# Designing a minibinder for a Weissella Rgg/GadR/MutR family protein

The target is a Weissella protein annotated as a transcriptional activator of the Rgg/GadR/MutR family, containing that family's C-terminal domain. The sequence used here may cover only one domain.

Target sequence: MSLIDRDRINAIRQANDIPVRELANIGISRNRYYRYLNDENDLPAEGFISLMSHLLLTGNEVNTELVNALDTVEGLINALQEADKSHDASKIKDISRRGYHLFRNTMARGYLRVASLADVLHAQIIPNEHSQIAKKILIDSFEAVAIWREMDVALLAPVITDLPIQKAADYLTVIWAKKWSHHTMEIVNTMSAQFLVMLLNEPSRPQEIFEEVAAWMIEQPRDAMGFAWWSNLVEQLVNQNWDAAHEAVMMAKQLQMQNMFEYGDTLATVWQKKI

The site is mostly helical and mixes charged, aromatic and aliphatic side chains, running from target Lys93 to Glu143. The binder is a 94-residue minibinder.

Starting design: KRRSRRDIEEDEELLDEVYKYLEKVARSGKHSKDVIEKLEELKKKVKKRIEDREKDESDSDDDDEEEEDIYFMLLAAPELLQNQLKKAKKKLKK

Co-folded model of the target and the binder:
């Protein structure tokens, strides 16, 4: 059983006018290539990487062109984020079940993490008692993370406020110390804003943690409009410039930047009320 | 119906037993030999239940019934129990 669309590989080779004999230059004989296409053998990992490099395929293109996206952890997370945005409970549950099936068949822990997140998100729409088990599975999984990667951040963000405050702060410390893709950095900003809202609502606000997170948001590199916007909003709120903060929130609304508006409005509203 | 209501209730009861004990251990912070023994017992119990379910039939792969969601969570429980066992054994050594 092959997860890779080998016929699509051959179609890409043909479309680029690459003869099969040319693959010998990268260690893939004509006989081996055709046996691979017919599911009669597999390529070693280095051989597969060489083939993809020869065809000028990126890792992202492999995931979108050669693999069923719903068989990958990244694809499931992307599908889950989209389903959550539209509050599609049925699709969220389908993703959960698919993740559990992939976990059962492979024992790869990434699928369990995604399935657990899907159950947590589903419960926000259709509450059920068993979601606490899924939440524990997901939250416990972060204790094993030594090197944080883009997908770890994506899995953490929806549950950041469910963690003990010091644990969440420790994770954010590591996360803010790293460079991320622009997409992940958007997640980091919204997750941090949600954490600040939670801290503002604490009866005994952990002031040191609150000030550190706010400082990280203010001091972030402003090399994208969204990052500059978050940095400015938090800076205005720290300085209690309420009119300027409200204007920034309204600008996000006018520019139809829905996430910035929603999370920024909540942060500004709560901050002004609690200070 | 692929599963009797009794099978689902048995899975739910075992899952509840596991998670209640994990919560108890987390709340107490205890890492005694008794805790390790209980965690090993629960791990064996869950693994046996999974084995028994898969031995008797395997048609659940074709259906996405909501009643199978409990079974999927039971499949995850050995991982949680093993992680807790590792923590408990490490602390006891100190």
């Amino acid at each position: 059983m092959s997860l890779i669309d080998r016929d699509r590989i051959n179609a890409i080779r043909q479309a680029n006018d690459i003869p099969v004999r040319e693959l010998a230059n990268i260690g893939i004989s004509r006989n081996r290539y055709y046996r691979y296409l017919n599911d009669e053998n597999d390529l070693p990992a280095e051989g597969f990487i060489s083939l993809m490099s020869h065809l000028l395929l990126t890792g992202n293109e492999v995931n979108t062109e050669l693999v069923n996206a719903l068989d990958t952890v990244e694809g499931l997370i992307n599908a889950l984020q989209e389903a959550d945005k539209s509050h599609d409970a049925s699709k969220i549950k389908d993703i959960s079940r698919r993740g559990y099936h992939l976990f059962r068949n492979t024992m790869a822990r990434g699928y369990l993490r995604v399935a657990s997140l899907a159950d947590v998100l589903h419960a926000q729409i259709i509450p059920n008692e068993h979601s606490q088990i899924a939440k524990k599975i997901l939250i416990d999984s972060f204790e094993a993370v030594a090197i944080w990667r883009e997908m770890d951040v994506a899995l953490l963000a929806p549950v950041i406020t469910d963690l003990p405050i010091q644990k969440a702060a420790d994770y954010l410390t590591v996360i803010w110390a790293k460079k991320w893709s622009h997409h992940t950095m958007e997640i980091v900003n919204t997750m941090s804003a949600q954490f600040l809202v939670m801290l503002l609502n604490e009866p005994s606000r952990p002031q040191e943690i609150f000030e550190e997170v706010a400082a990280w948001m203010i001091e972030q590199p402003r090399d994208a409009m969204g990052f500059a916007w978050w940095s400015n909003l938090v800076e205005q709120l720290v300085n209690q410039n309420w009119d300027a903060a409200h204007e920034a929130v309204m600008m996000a609304k006018q520019l139809q930047m829905q996430n910035m508006f929603e999370y920024g409005d909540t942060l500004a509203t709560v901050w002004q009320k609690k200070i | 119906k692929r599963r009797s209501r009794r099978d689902i209730e048995e899975d739910e009861e075992l899952l509840d037993e596991v998670y209640k004990y994990l919560e108890k251990v987390a709340r107490s912070g205890k890492h005694s030999k008794d805790v390790i023994e209980k965690l090993e017992e629960l791990k064996k119990k869950v693994k046996k239940r999974i084995e028994d379910r898969e031995k008797d039939e395997s048609d659940s792969d074709d259906d996405d019934e909501e009643e199978e969601d409990i079974y999927f969570m039971l499949l995850a429980a050995p991982e949680l129990l093993q992680n807790q066992l590792k923590k408990a054994k490490k602390k006891l050594k100190k």

All structures and binding effects here are predicted by computation, and none is measured in a laboratory. Each candidate is compared with the reference, meaning the best design so far.

## Binder helices 3 and 4

Q: The starting design has no reliable docking position, so binder Asp63, in helix 3, has no assignable partner. What does D63S do?

A: The substitution is predicted to be neutral, and the reference stays. Trading a carboxylate for a small hydroxyl leaves the placement uncertain, with no contacts to interpret.

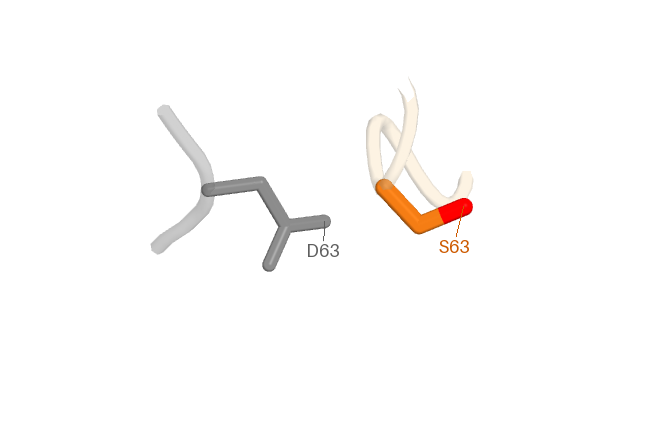
D63S is shown with the old binder laid onto the new pose, the old side chain gray and the new one orange; target residues, blue in close-ups, are too distant to draw. Throughout, dashed lines are the polar contacts of just the one model drawn; some don't hold up in repeat predictions, and the text doesn't count them.

Q: Binder Phe72, in helix 4, also lacks defined contacts. How does adding a ring hydroxyl with F72Y turn out?

A: It is predicted to be deleterious, so phenylalanine remains. The binder still has no dependable placement, which leaves the cause unexplained.

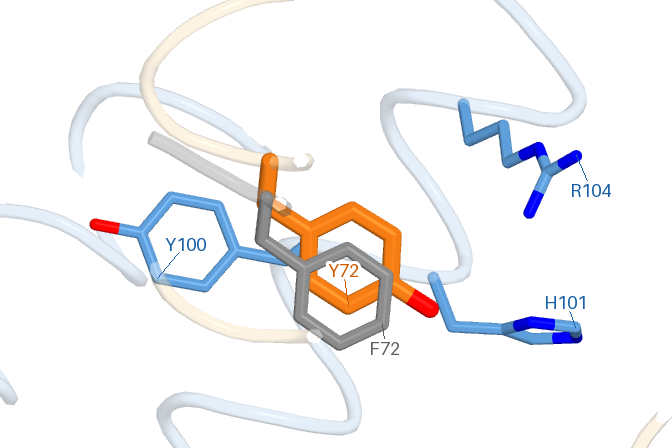
F72Y is shown with target Tyr100, His101 and Arg104.

Q: Binder Leu75 sits a turn further along helix 4, likewise without established partners. What follows from L75I?

A: This change is predicted to be beneficial and enters the reference. The binder now has a defined pose, with Ile75 resting against target Phe103 and Arg104. Isoleucine branches closer to the backbone than leucine, and that shape may better fit the aromatic ring and the arginine's hydrocarbon stem.

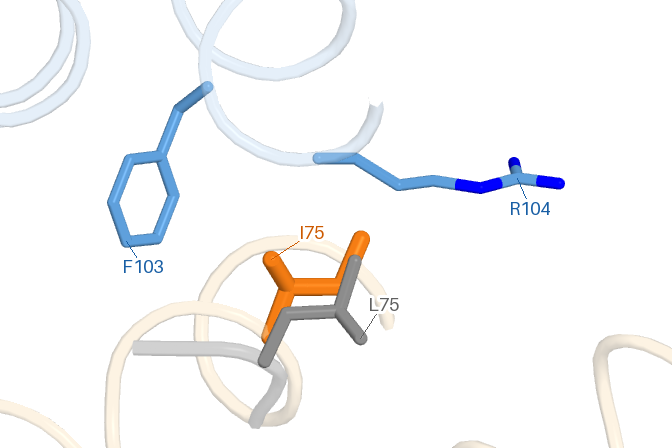
L75I is shown with target Phe103 and Arg104.

Q: Binder Glu65, in helix 4, lies against target Lys93. What happens when E65D shortens it?

A: The effect is predicted to be neutral, and Glu65 stays. Aspartate keeps the charge but makes no lasting target contact, suggesting that this contact with the lysine contributes little.

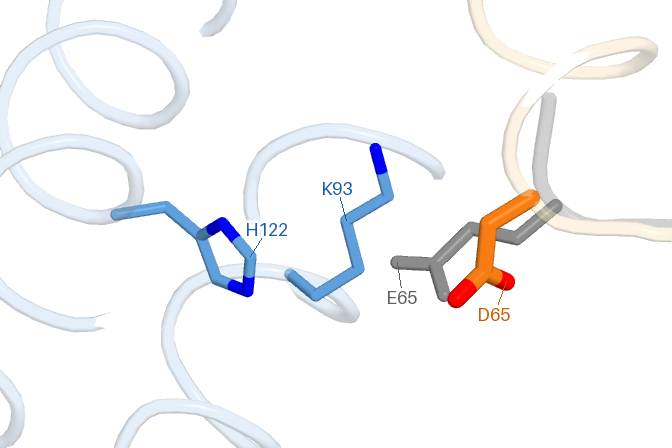
E65D is shown with target Lys93 and His122.

## Around target Arg104 and Glu143

Q: Binder Glu54, in helix 2, forms a salt bridge with target Arg104. What is the effect of E54R?

A: The charge reversal is predicted to be strongly deleterious and is dropped. The binder can no longer be placed reliably, probably because an attractive pair gives way to repulsion between arginines.

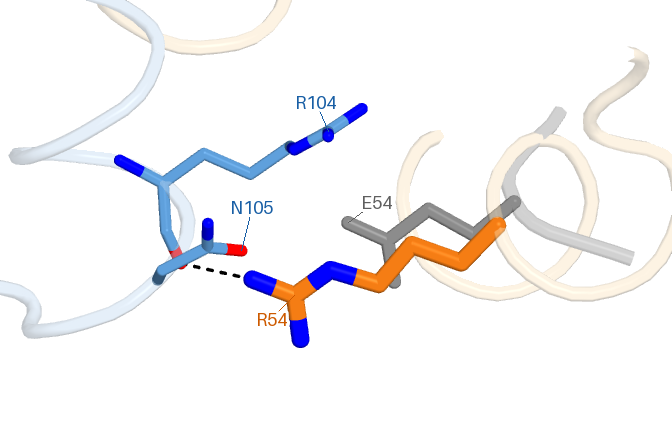
E54R is shown with target Arg104 and Asn105.

Q: Binder Tyr71, in helix 4, only grazes target Arg104. How does the larger ring of Y71W fare?

A: It is predicted to be neutral, leaving the reference unchanged. Trp71 finds no persistent partner, so this position appears peripheral to the interface.

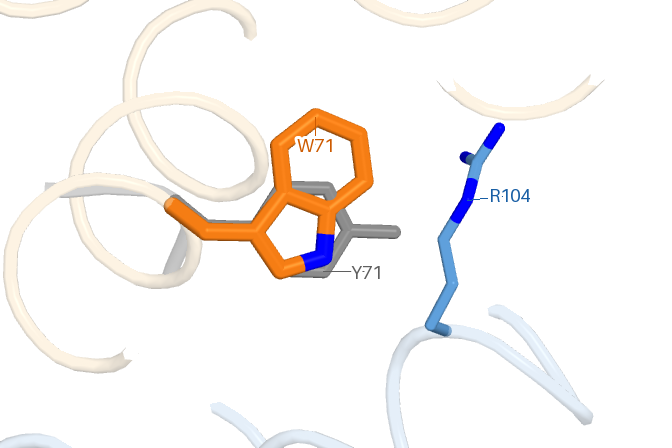
Y71W is shown with target Arg104.

Q: Binder Lys87, late in helix 4, makes a salt bridge with target Glu143. What does K87M do?

A: Methionine is predicted to be deleterious, and lysine is retained. The docking position becomes uncertain. Methionine is similarly long and flexible but uncharged, so the lost ion pair is the likely cause.

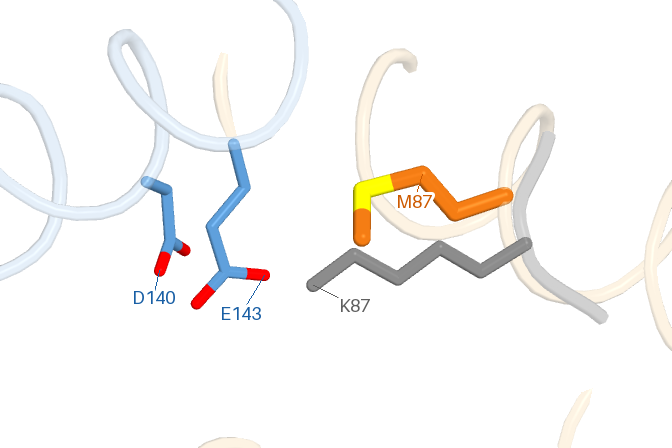
K87M is shown with target Asp140 and Glu143.

## Binder helices 1 and 4

Q: In binder helix 1, Glu12 has no regular partner and Leu22 brushes target Lys136. Binder Glu79, in helix 4, lies against target Phe103, Arg109 and Leu112, forming a salt bridge with the arginine. What comes of E12Q+L22I+E79Q?

A: Together they are predicted to be neutral, and none is kept. Binder Gln12 skims target His130, Ile22 leans on target Lys136, and Gln79 retains only target Leu112. Binder Asn83 gains packing and Gln84 a hydrogen bond with target Asp140, while binder Lys87 nears the like charge of target Lys136. Gains and losses may cancel.

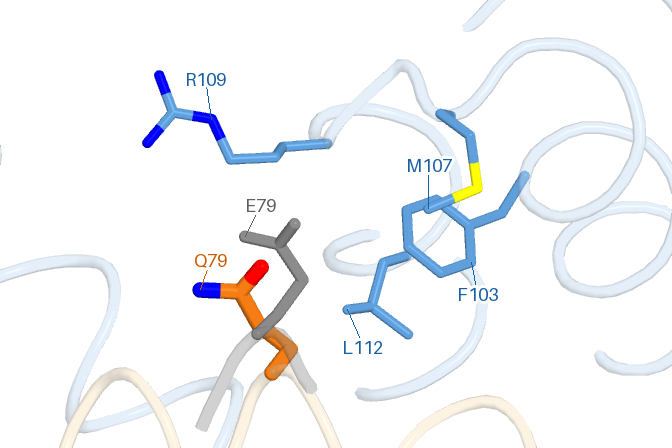
E79Q is shown with target Phe103, Met107, Arg109 and Leu112.

Q: Binder Lys24, in helix 1, makes no sustained target contact. What happens with K24E?

A: This substitution is predicted to be beneficial and is carried forward. Glu24 has no stable partner either, although binder Ile75 now reaches target Tyr100. Local contacts do not explain the gain; an indirect effect of charge is one possibility.

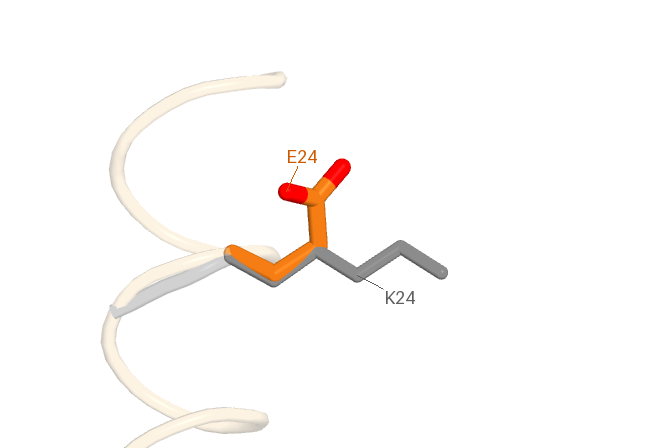
K24E is shown with no target residue near enough to draw.

Q: In helix 4, binder Phe72 nestles against target Arg97, Tyr100 and His101, binder Ala76 meets target Leu112, and binder Lys86 sits near the like charge of target Arg109. How does F72Y+A76P+K86E fare?

A: The candidate is predicted to be strongly deleterious and is discarded. No trustworthy pose remains. Proline is a plausible culprit because it disrupts helical hydrogen bonding, but F72Y was unfavorable alone, and the effects cannot be separated.

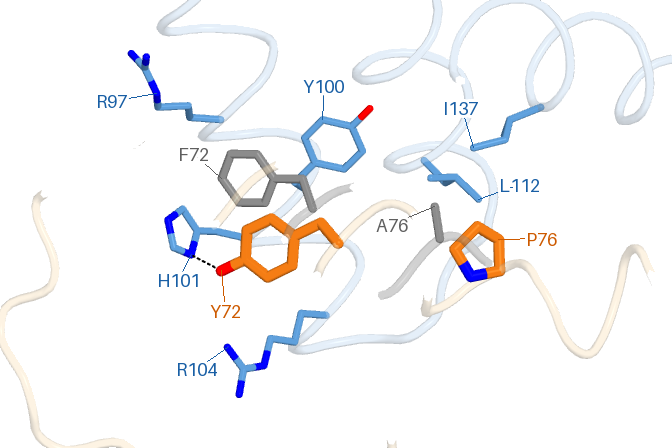
F72Y+A76P is shown with target Arg97, Tyr100, His101, Arg104, Leu112 and Ile137.

## Around target Lys136 and Asp140

Q: In the current reference, binder Leu22 in helix 1 has no consistent target contact. What does L22W do?

A: Tryptophan is predicted to be beneficial and joins the reference. It lies against target Lys136 and Asp140, perhaps spanning a gap that leucine cannot. New salt bridges link binder Glu23 to target Lys136 and binder Lys87 to target Asp140, while binder Asp69 meets target His130.

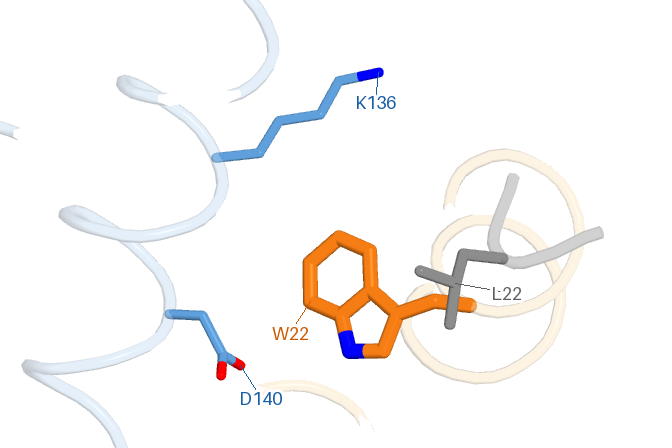
L22W is shown with target Lys136 and Asp140.

Q: Binder Trp22 contacts target Lys136 and Asp140, binder Phe72 contacts target Arg97, Tyr100 and His101, and binder Leu85 in helix 4 has no fixed partner. What follows from W22V+F72Y+L85I?

A: This combination is predicted to be deleterious, so the reference stands. Val22 scarcely reaches target Lys136, Tyr72 keeps the same neighbors, and Ile85 remains unengaged. Binder Glu23 and Glu54 lose their salt bridges, and binder Glu68 leaves target Arg97. Binder Glu65 and Asp69 engage that arginine instead, and binder Tyr19 meets target Gln132. Losing the broad tryptophan ring may contribute, though no substitution is isolated here.

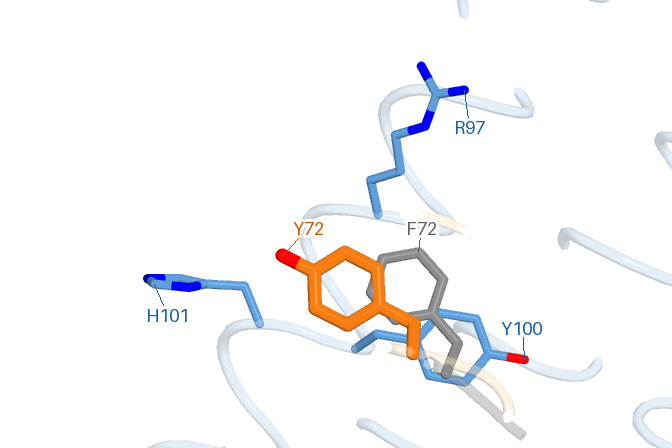
F72Y is shown with target Arg97, Tyr100 and His101.

Q: In binder helix 1, Glu12 lacks a lasting contact and Tyr19 rests on target Ile133. Binder Asn83, in helix 4, just reaches target Asp140. What is the effect of E12N+Y19N+N83T?

A: The set is predicted to be beneficial and becomes the reference. Asn12 hydrogen-bonds to target His130. Asn19 keeps target Ile133 and adds packing and a hydrogen bond with target Lys136, while Thr83 settles against target Asp140.

Elsewhere, binder Trp22 and Asp69 gain hydrogen bonds to target Asp140 and Asn128, respectively, and binder Ile70 meets target His130. Binder Ala76 parts from target Leu112, and binder Leu80 from target Asp140. Compact polar side chains may suit this partly polar surface, but credit belongs to the whole set.

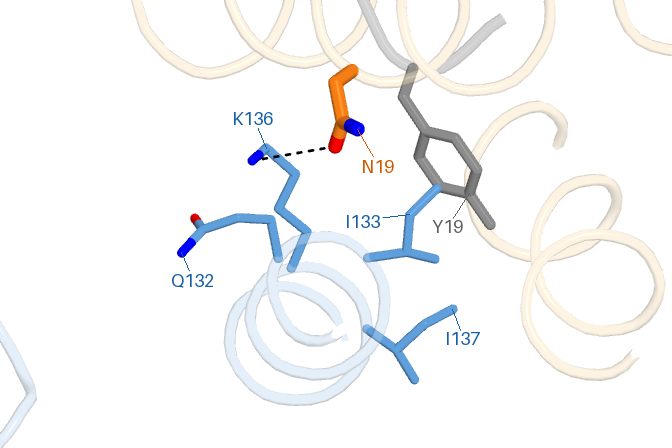
Y19N is shown with target Gln132, Ile133, Lys136 and Ile137.

Q: Binder Thr83, in helix 4, sits against target Asp140. How does T83H turn out?

A: The exchange is predicted to be neutral, and threonine stays. Histidine touches the same aspartate, suggesting that the position accepts polar side chains of different sizes.

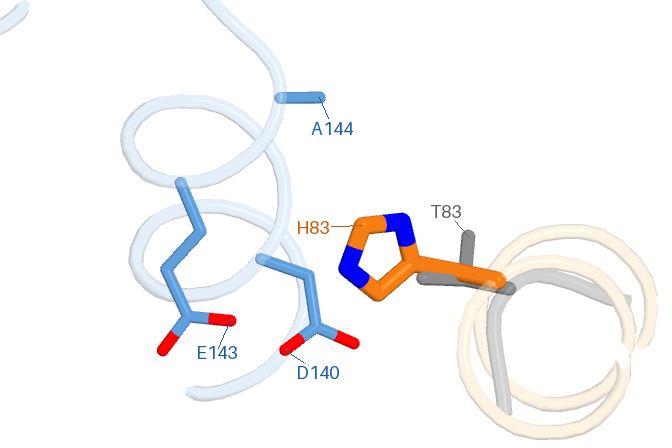
T83H is shown with target Asp140, Glu143 and Ala144.

## The assembled interface

The best design carries E12N+Y19N+L22W+K24E+L75I+N83T. Relative to the start, these substitutions together are predicted to be strongly beneficial, and the interface is modelled with confidence.

Final design: KRRSRRDIEEDNELLDEVNKYWEEVARSGKHSKDVIEKLEELKKKVKKRIEDREKDESDSDDDDEEEEDIYFMLIAAPELLQTQLKKAKKKLKK

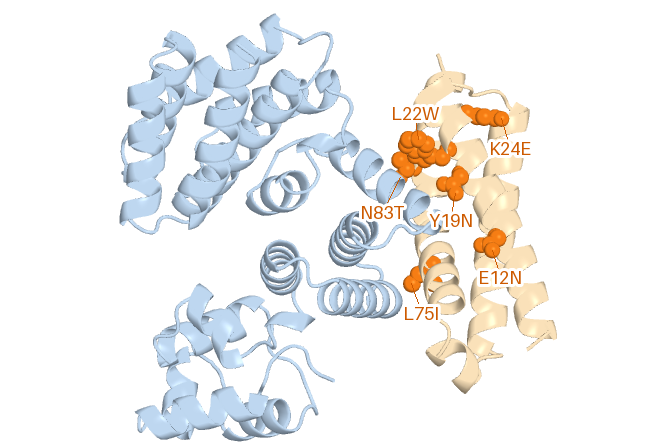
The final complex is shown with the target pale blue, the binder pale orange and the side chains that differ from the start as orange spheres.

## What this target wants from a binder

The predictions favor a nonpolar center on binder helix 4. Phe72 and the branched Ile75 gather around target Tyr100, while binder Met73, Ala76 and Leu80 cover target Ile133 and Ile137.

Alongside it, they favor a large aromatic at binder position 22, against target Lys136, Ile139 and Asp140. Compact polar residues at binder positions 12, 19 and 83 are favored as a group, with histidine also tolerated at 83.

Complementary charges surround this center. The clearest cases are an acid at binder position 54 for target Arg104 and a base at 87 for target Asp140 and Glu143. Binder acids at 23, 68, 69 and 79 also pair with target bases, and glutamate at 24 is favored without a steady contact.

The predictions argue against reversing the charge at binder position 54, removing it at 87, or placing tyrosine at 72. More tentatively, since each appears only in combination, they also disfavor a small side chain at 22 and proline within helix 4.